# Designing a minibinder against a Nocardiopsis XRE-family regulator

A tryptophan sits on one of the target's helices, in a patch it shares with a tyrosine, glutamines and charged side chains. The target is a Nocardiopsis transcriptional regulator with an XRE-family helix-turn-helix domain, and the binder was an 87-residue minibinder.

Target sequence: MLTHRIDRNALRRTRERKGYSVPDLARRVGASAQHLYRIEWGQRQPSPRLYRALTEALEADEGDLLVPEPPQPPG

Starting binder sequence: MEEKIREIIELIKRLIALLAKYPGEPASREKKGYFEWVLAELEKAKTPEERRKILKEAKELLEGQIPKFRPEERKIVKRILKIIEEL

Computed backbone of the complex, before any changes:
Amino acid sequence: MLTHRIDRNALRRTRERKGYSVPDLARRVGASAQHLYRIEWGQRQPSPRLYRALTEALEADEGDLLVPEPPQPPG
Amino acid sequence: MEEKIREIIELIKRLIALLAKYPGEPASREKKGYFEWVLAELEKAKTPEERRKILKEAKELLEGQIPKFRPEERKIVKRILKIIEEL
């Protein structure tokens, strides 16, 4: 279930594209602003519930906010 | 406590001004936004105890992040953290 990490840079870029401040987004998803700053600064990962709420509030596609799995080299 | 909090506020304002010099840099925008939010929370706070809690949470976020600041910003961040320790 928690096999992928949120990409803090993708979260920031998507939030900024939507024109939300961190406190604005936090209110929309029912999280504290301090917690969301910790996530964007790389100190925490969101719960699965919070991750889904962030994706919905930002109108992001599935996986858009996650660190891409790196390509697997042969051997 | 109130004198120390006042000094922290002035230091945060100076830090915001330095961060504003790099508006095209995502890291600087994030930091500036965070410190602006901290100032707003300090203004909304009604007691010194509420202000102390806000600042201690800020200290916890900033610990370990000092190398991610520019050298001129680092001096201010270190001073802020030192004063928060004294609260």

All structures and binding effects here were computed with a model, and none was measured.

At the start, the binder's second helix lay against target R12, Q34, Y37 and W41, while its third helix and the following loop met target Q34, R38, W41 and Q43. Each trial changed the running best and was compared with it.

## Trial 1: G to L at position 33, L to M at position 61

This pair drew a prediction of enhanced binding and became the running best. On the third helix, M61 kept leucine's contacts with target R38 and W41 and its backbone hydrogen bond to Q43, but packed against Y37 instead of Q43. On the second helix, L33 only grazed target Y37, losing glycine's backbone hydrogen bond, and binder P26 left target R12. Methionine's flexible reach may have helped, though neither change was tested alone.

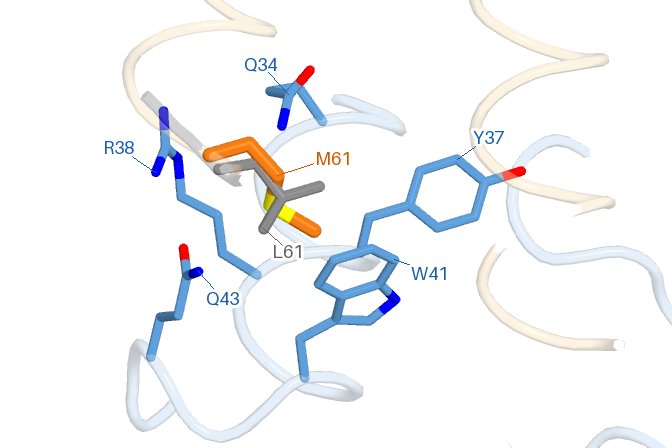
L to M at binder position 61 near target Y37, R38, W41 and Q43, with the old side chain gray, the new one orange and target residues blue. Throughout, dashed lines are the polar contacts of just the one model drawn; the discussion ignores those that don't recur across predictions.

## Trial 2: E to Y at position 57, M to E at position 61

In the model, Y57 with E61 left the binder far worse at binding, with no reliable pose. Binder E57 had touched target Q34 and formed a salt bridge with R38. Putting a charge where M61 met the target's aromatic rings was plausibly costly, but the tyrosine could also have contributed.

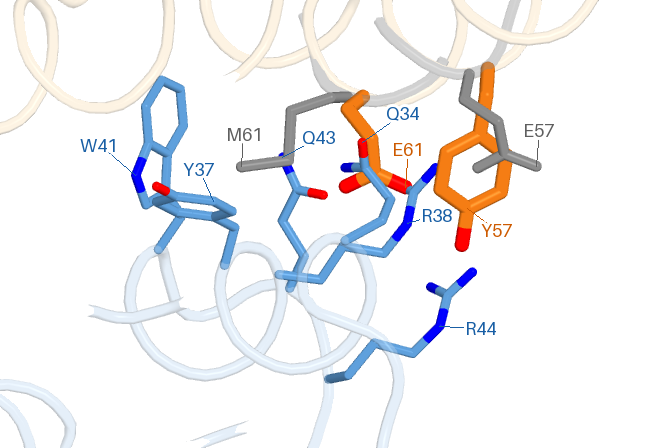
E to Y at position 57 and M to E at position 61, laid onto the earlier pose near target Q34, Y37, R38 and W41.

## Trial 3: E to Q at position 57

As for Q57, predicted binding ended up about as before, and the change was not kept. Glutamine still rested against target Q34 but gave up the salt bridge to R38, suggesting that this charge pair added little.

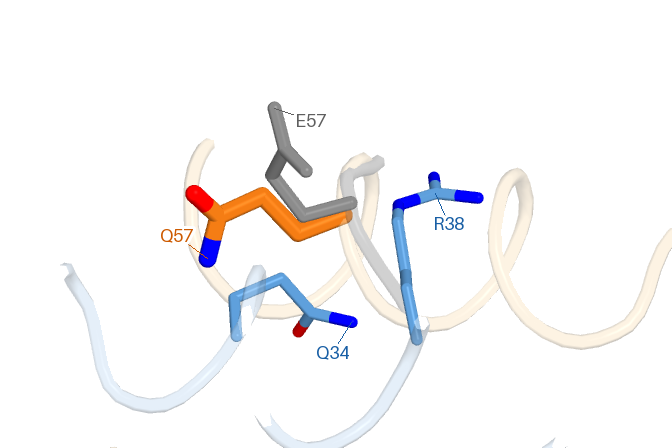
E to Q at position 57, beside target Q34 and R38.

## Trial 4: L to W at position 33, Y to F at position 34

With W33 and F34, predicted binding went down sharply, and the model found no dependable placement. Binder Y34, on the second helix, had hydrogen-bonded to target Q34 and packed against Q34, Y37 and W41. Phenylalanine lacks its hydroxyl, while tryptophan added bulk next door. Either could have been responsible.

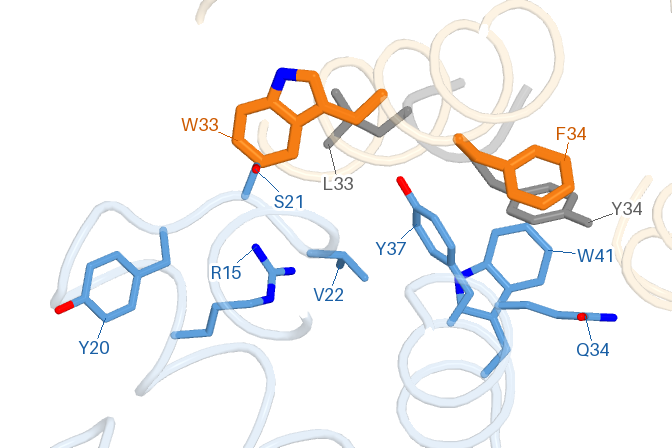
L to W at position 33 and Y to F at position 34, near target V22, Q34, Y37 and W41.

## Trial 5: E to Q at position 60, Q to L at position 65

Q60 with L65 was expected to weaken the complex. Binder position 60, on the third helix, traded its salt bridge with target R38 for a hydrogen bond. In the loop, L65 settled on target W41, where glutamine had only brushed W41 and Q43. The added packing perhaps failed to repay the lost charge pair.

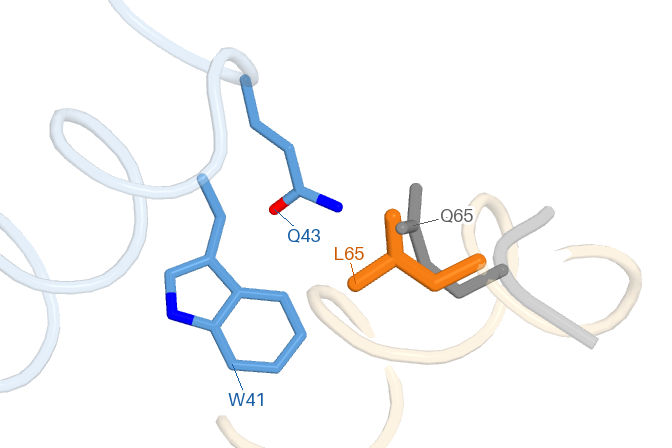
Q to L at position 65, beside target W41 and Q43.

## Trial 6: W to D at position 37

The prediction for D37 was greatly reduced binding, with no trustworthy pose. Binder W37, on the second helix, had spread across target P23, A33, Q34 and Y37. A short, charged aspartate probably could not cover that largely nonpolar surface.

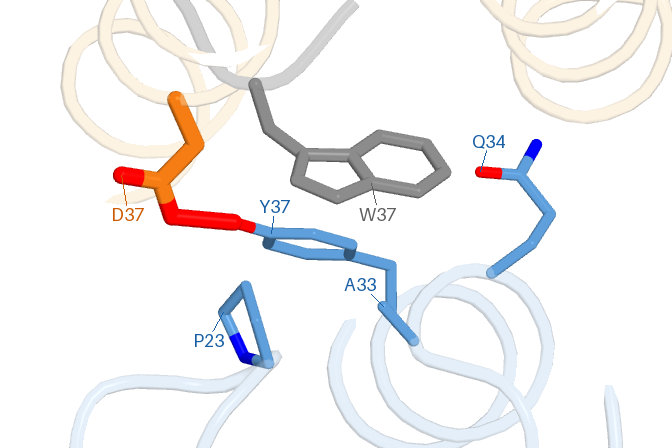
W to D at position 37, near target P23, A33, Q34 and Y37.

## Trial 7: E to F at position 30

In the model, F30 left the binder much worse at binding. On the second helix, glutamate had packed against target R12 and formed a salt bridge with it. Phenylalanine lost the bridge but touched target R12, E40 and W41. Its rigid ring may have fitted poorly there, despite reaching more of the target.

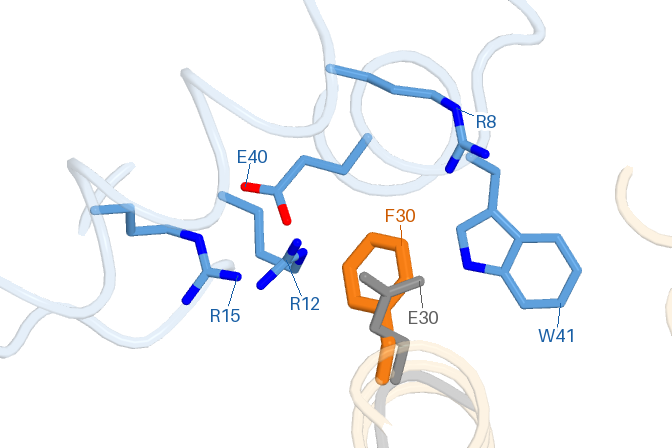
E to F at position 30, near target R12, E40 and W41.

## Trial 8: Y to M at position 34, L to V at position 62

As for M34 with V62, predicted binding ended up far worse, and the placement was uncertain. Methionine removed the ring and hydroxyl of binder Y34, and valine shortened a third-helix side chain. Both original residues had packed on target W41, so the pair may have undermined that contact twice over.

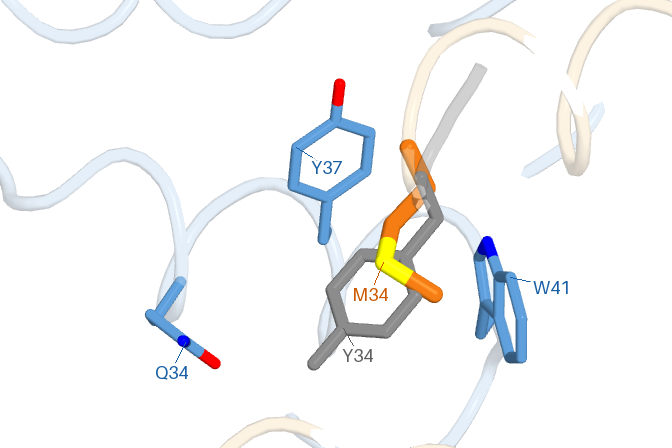
Y to M at position 34, near target Q34, Y37 and W41.

## Trial 9: M to F at position 61

With F61, predicted binding stayed put, and methionine was retained. The ring preserved methionine's contacts and added packing on target Q34 and Q43, while binder K68 came near the similarly charged target R8. The position apparently had room for an aromatic side chain, without a net benefit.

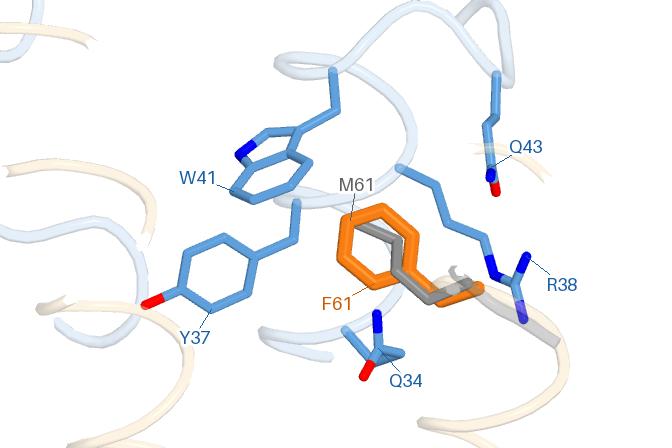
M to F at position 61, among target Q34, Y37, R38, W41 and Q43.

## Trial 10: W to L at position 37, M to I at position 61

L37 with I61 was expected to weaken the complex severely, and no credible pose emerged. Leucine offered less surface than tryptophan to the patch around target P23, and isoleucine put a branched side chain where methionine had reached target Y37 and W41. Their effects could not be separated.

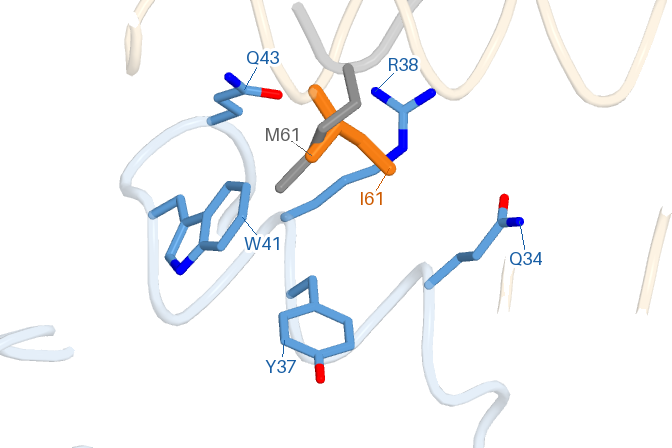
M to I at position 61, near target Y37, R38, W41 and Q43.

## Trial 11: W to I at position 37

I37 alone drew a prediction of much lower binding, again without a reliable pose. Nonpolar character was apparently not enough. Spanning target P23, A33, Q34 and Y37 seemed to depend on tryptophan's broad, flat ring.

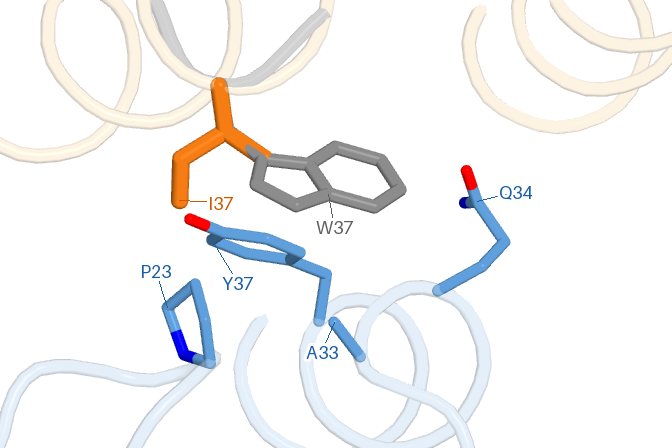
W to I at position 37, laid onto the earlier pose near target P23, A33, Q34 and Y37.

## Trial 12: Q to E at position 65

In the model, E65 left the binder better at binding, and it joined the running best. Where glutamine had made only glancing contact, this loop glutamate packed on target W41 and hydrogen-bonded to Q43. The two side chains are nearly the same shape, so the gain probably came from the carboxylate, a strong hydrogen-bond acceptor.

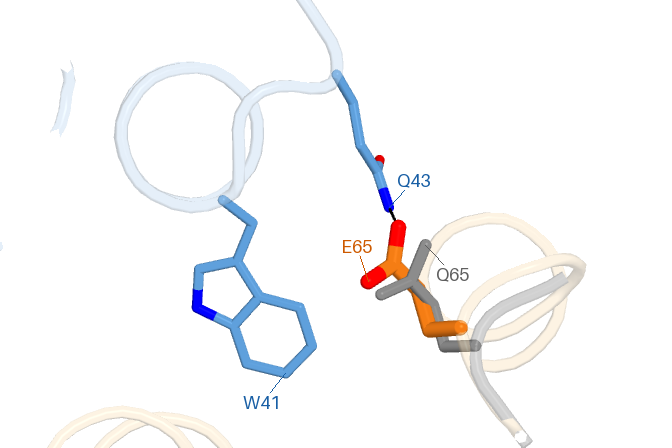
Q to E at position 65, beside target W41 and Q43.

## Trial 13: E to L at position 30, L to N at position 33

As for L30 with N33, predicted binding ended up better, and both were carried forward. In the running best, binder E30 had touched target R12 and paired with R15, but sat near the negative E16 and E40. Leucine removed that repulsion and packed on target Y37, E40 and W41, perhaps fitting where phenylalanine had been too bulky. N33 restored the backbone hydrogen bond to target Y37. Either change, or both, could have supplied the gain.

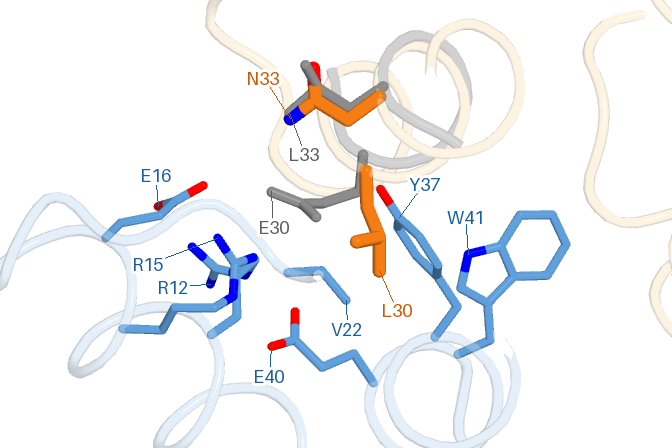
E to L at position 30 and L to N at position 33, near target R12, Y37, E40 and W41.

## Trial 14: E to Q at position 57, R to E at position 79

With Q57 and E79, predicted binding held about level, and neither was kept. Glutamine added a hydrogen bond to the existing contact with target Q34. Binder position 79, on the fourth helix, had no lasting target contact before or after. As in trial 3, charge at position 57 seemed dispensable.

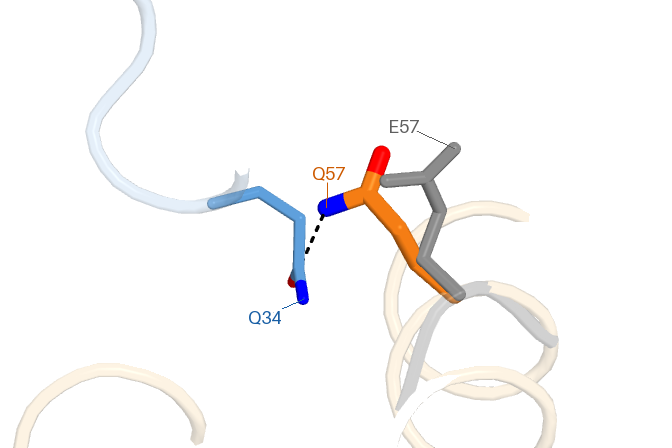
E to Q at position 57, beside target Q34.

## Trial 15: P to Y at position 26, K to W at position 31

Y26 with W31 was expected to weaken the complex greatly. Both sat on the second helix. Proline had touched target R12, and tyrosine added packing on E40 and W41 and hydrogen bonds to E40. W31 lay on target W41, as lysine had. Binder A27 and E65 made new contacts with that ring, but Y34 and L62 lost theirs, suggesting that the added bulk displaced more useful packing.

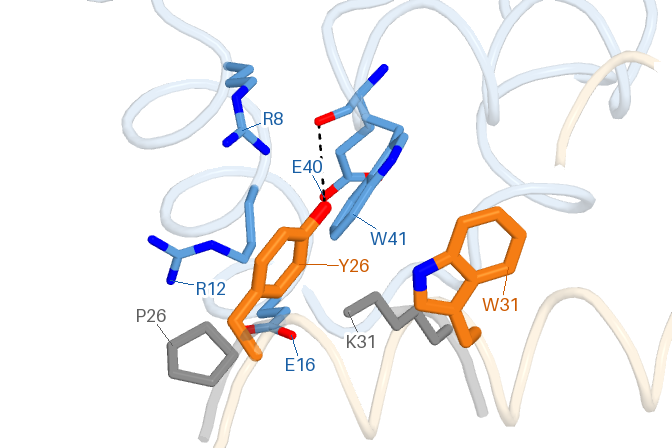
P to Y at position 26 and K to W at position 31, near target R12, E40 and W41.

## Trial 16: W to T at position 37, L to Y at position 62

The prediction for T37 with Y62 was reduced binding. Threonine touched and hydrogen-bonded to target Y37 but left P23, A33 and Q34. Y62 stayed on target W41, joined by binder K68, while binder Y34 lost that contact and E60 lost its salt bridge to target R38. The contacts did not explain why this fell less than the other replacements of binder W37.

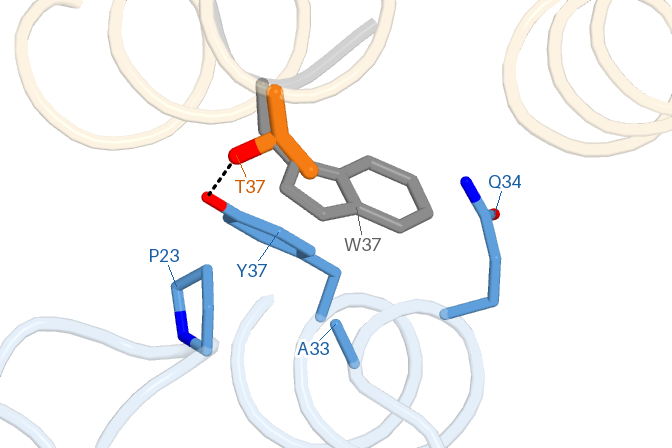
W to T at position 37, near target P23, A33, Q34 and Y37.

## Trial 17: R to H at position 29, Y to F at position 34

In the model, H29 with F34 left the binder far worse at binding. Binder R29, on the second helix, had formed a salt bridge with target E16 despite lying near the positive R12, and histidine scarcely reached E16. F34 kept target Y37 and W41 but lost both packing and hydrogen bonding to Q34, though binder E57 gained a backbone hydrogen bond there. Either polar loss may have mattered.

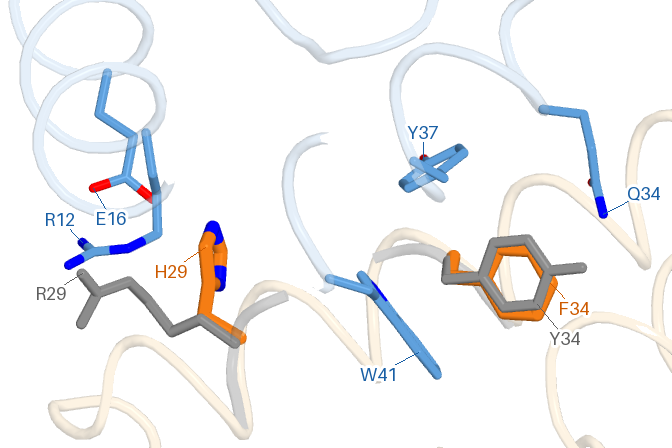
R to H at position 29 and Y to F at position 34, near target E16, Q34, Y37 and W41.

## Trial 18: R to M at position 29, E to D at position 65

As for M29 with D65, predicted binding ended up worse. Methionine made no stable target contact, forfeiting the bridge to E16. Aspartate stayed on target W41 but lost the hydrogen bond to Q43, probably being too short. A new backbone hydrogen bond between binder E57 and target R38 apparently did not compensate.

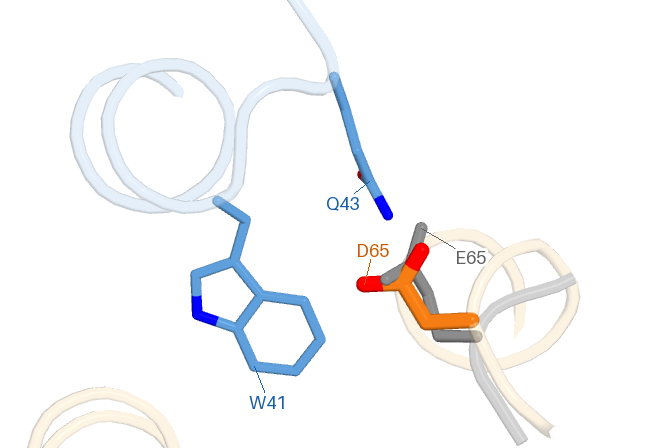
E to D at position 65, beside target W41 and Q43.

## Trial 19: R to K at position 29, E to V at position 65

With K29 and V65, predicted binding went down steeply. Lysine kept the positive charge yet only skimmed target E16. Valine touched target W41, but its side chain could not hydrogen-bond to Q43. The same polar links were lost as in trial 18, and the contacts did not explain the larger drop.

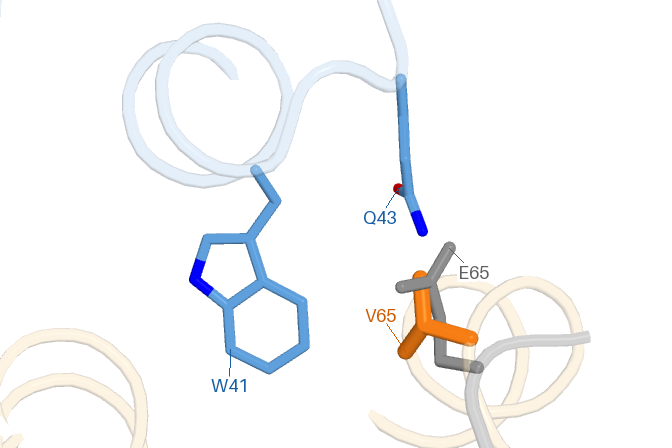
E to V at position 65, beside target W41 and Q43.

## What the target wants from a binder

The overall best came from trial 13 and carried L30, N33, M61 and E65. It had a confidently modelled interface and was predicted to bind far better than the start.

Final binder sequence: MEEKIREIIELIKRLIALLAKYPGEPASRLKKNYFEWVLAELEKAKTPEERRKILKEAKEMLEGEIPKFRPEERKIVKRILKIIEEL

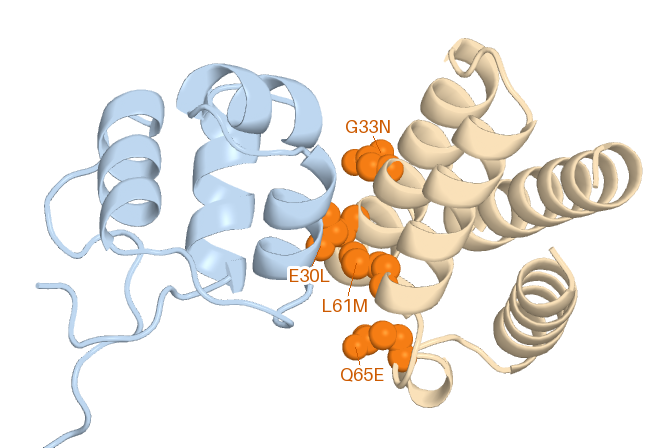
The final complex, with the target pale blue, the binder pale orange and side chains that differ from the start as orange spheres.

The predictions favored tryptophan at binder position 37, covering target P23, A33, Q34 and Y37, and tyrosine at 34, hydrogen-bonded to target Q34. Every variant replacing either fared worse, although position 34 was never changed alone. Around target W41, they favored leucine at binder positions 30 and 62, lysine at 31, and methionine or phenylalanine at 61.

Among polar contacts, the clearest preference was glutamate at binder position 65, reaching target Q43. Paired changes also supported binder R29 against target E16, binder E60 against target R38, and asparagine at 33, with its backbone hydrogen bond to target Y37. Position 57 accepted glutamate or glutamine.

The predictions argued against smaller side chains at position 37, phenylalanine at 30, and large rings added together at 26 and 31. Extra contacts were not enough, especially when they came at the expense of existing packing on target W41.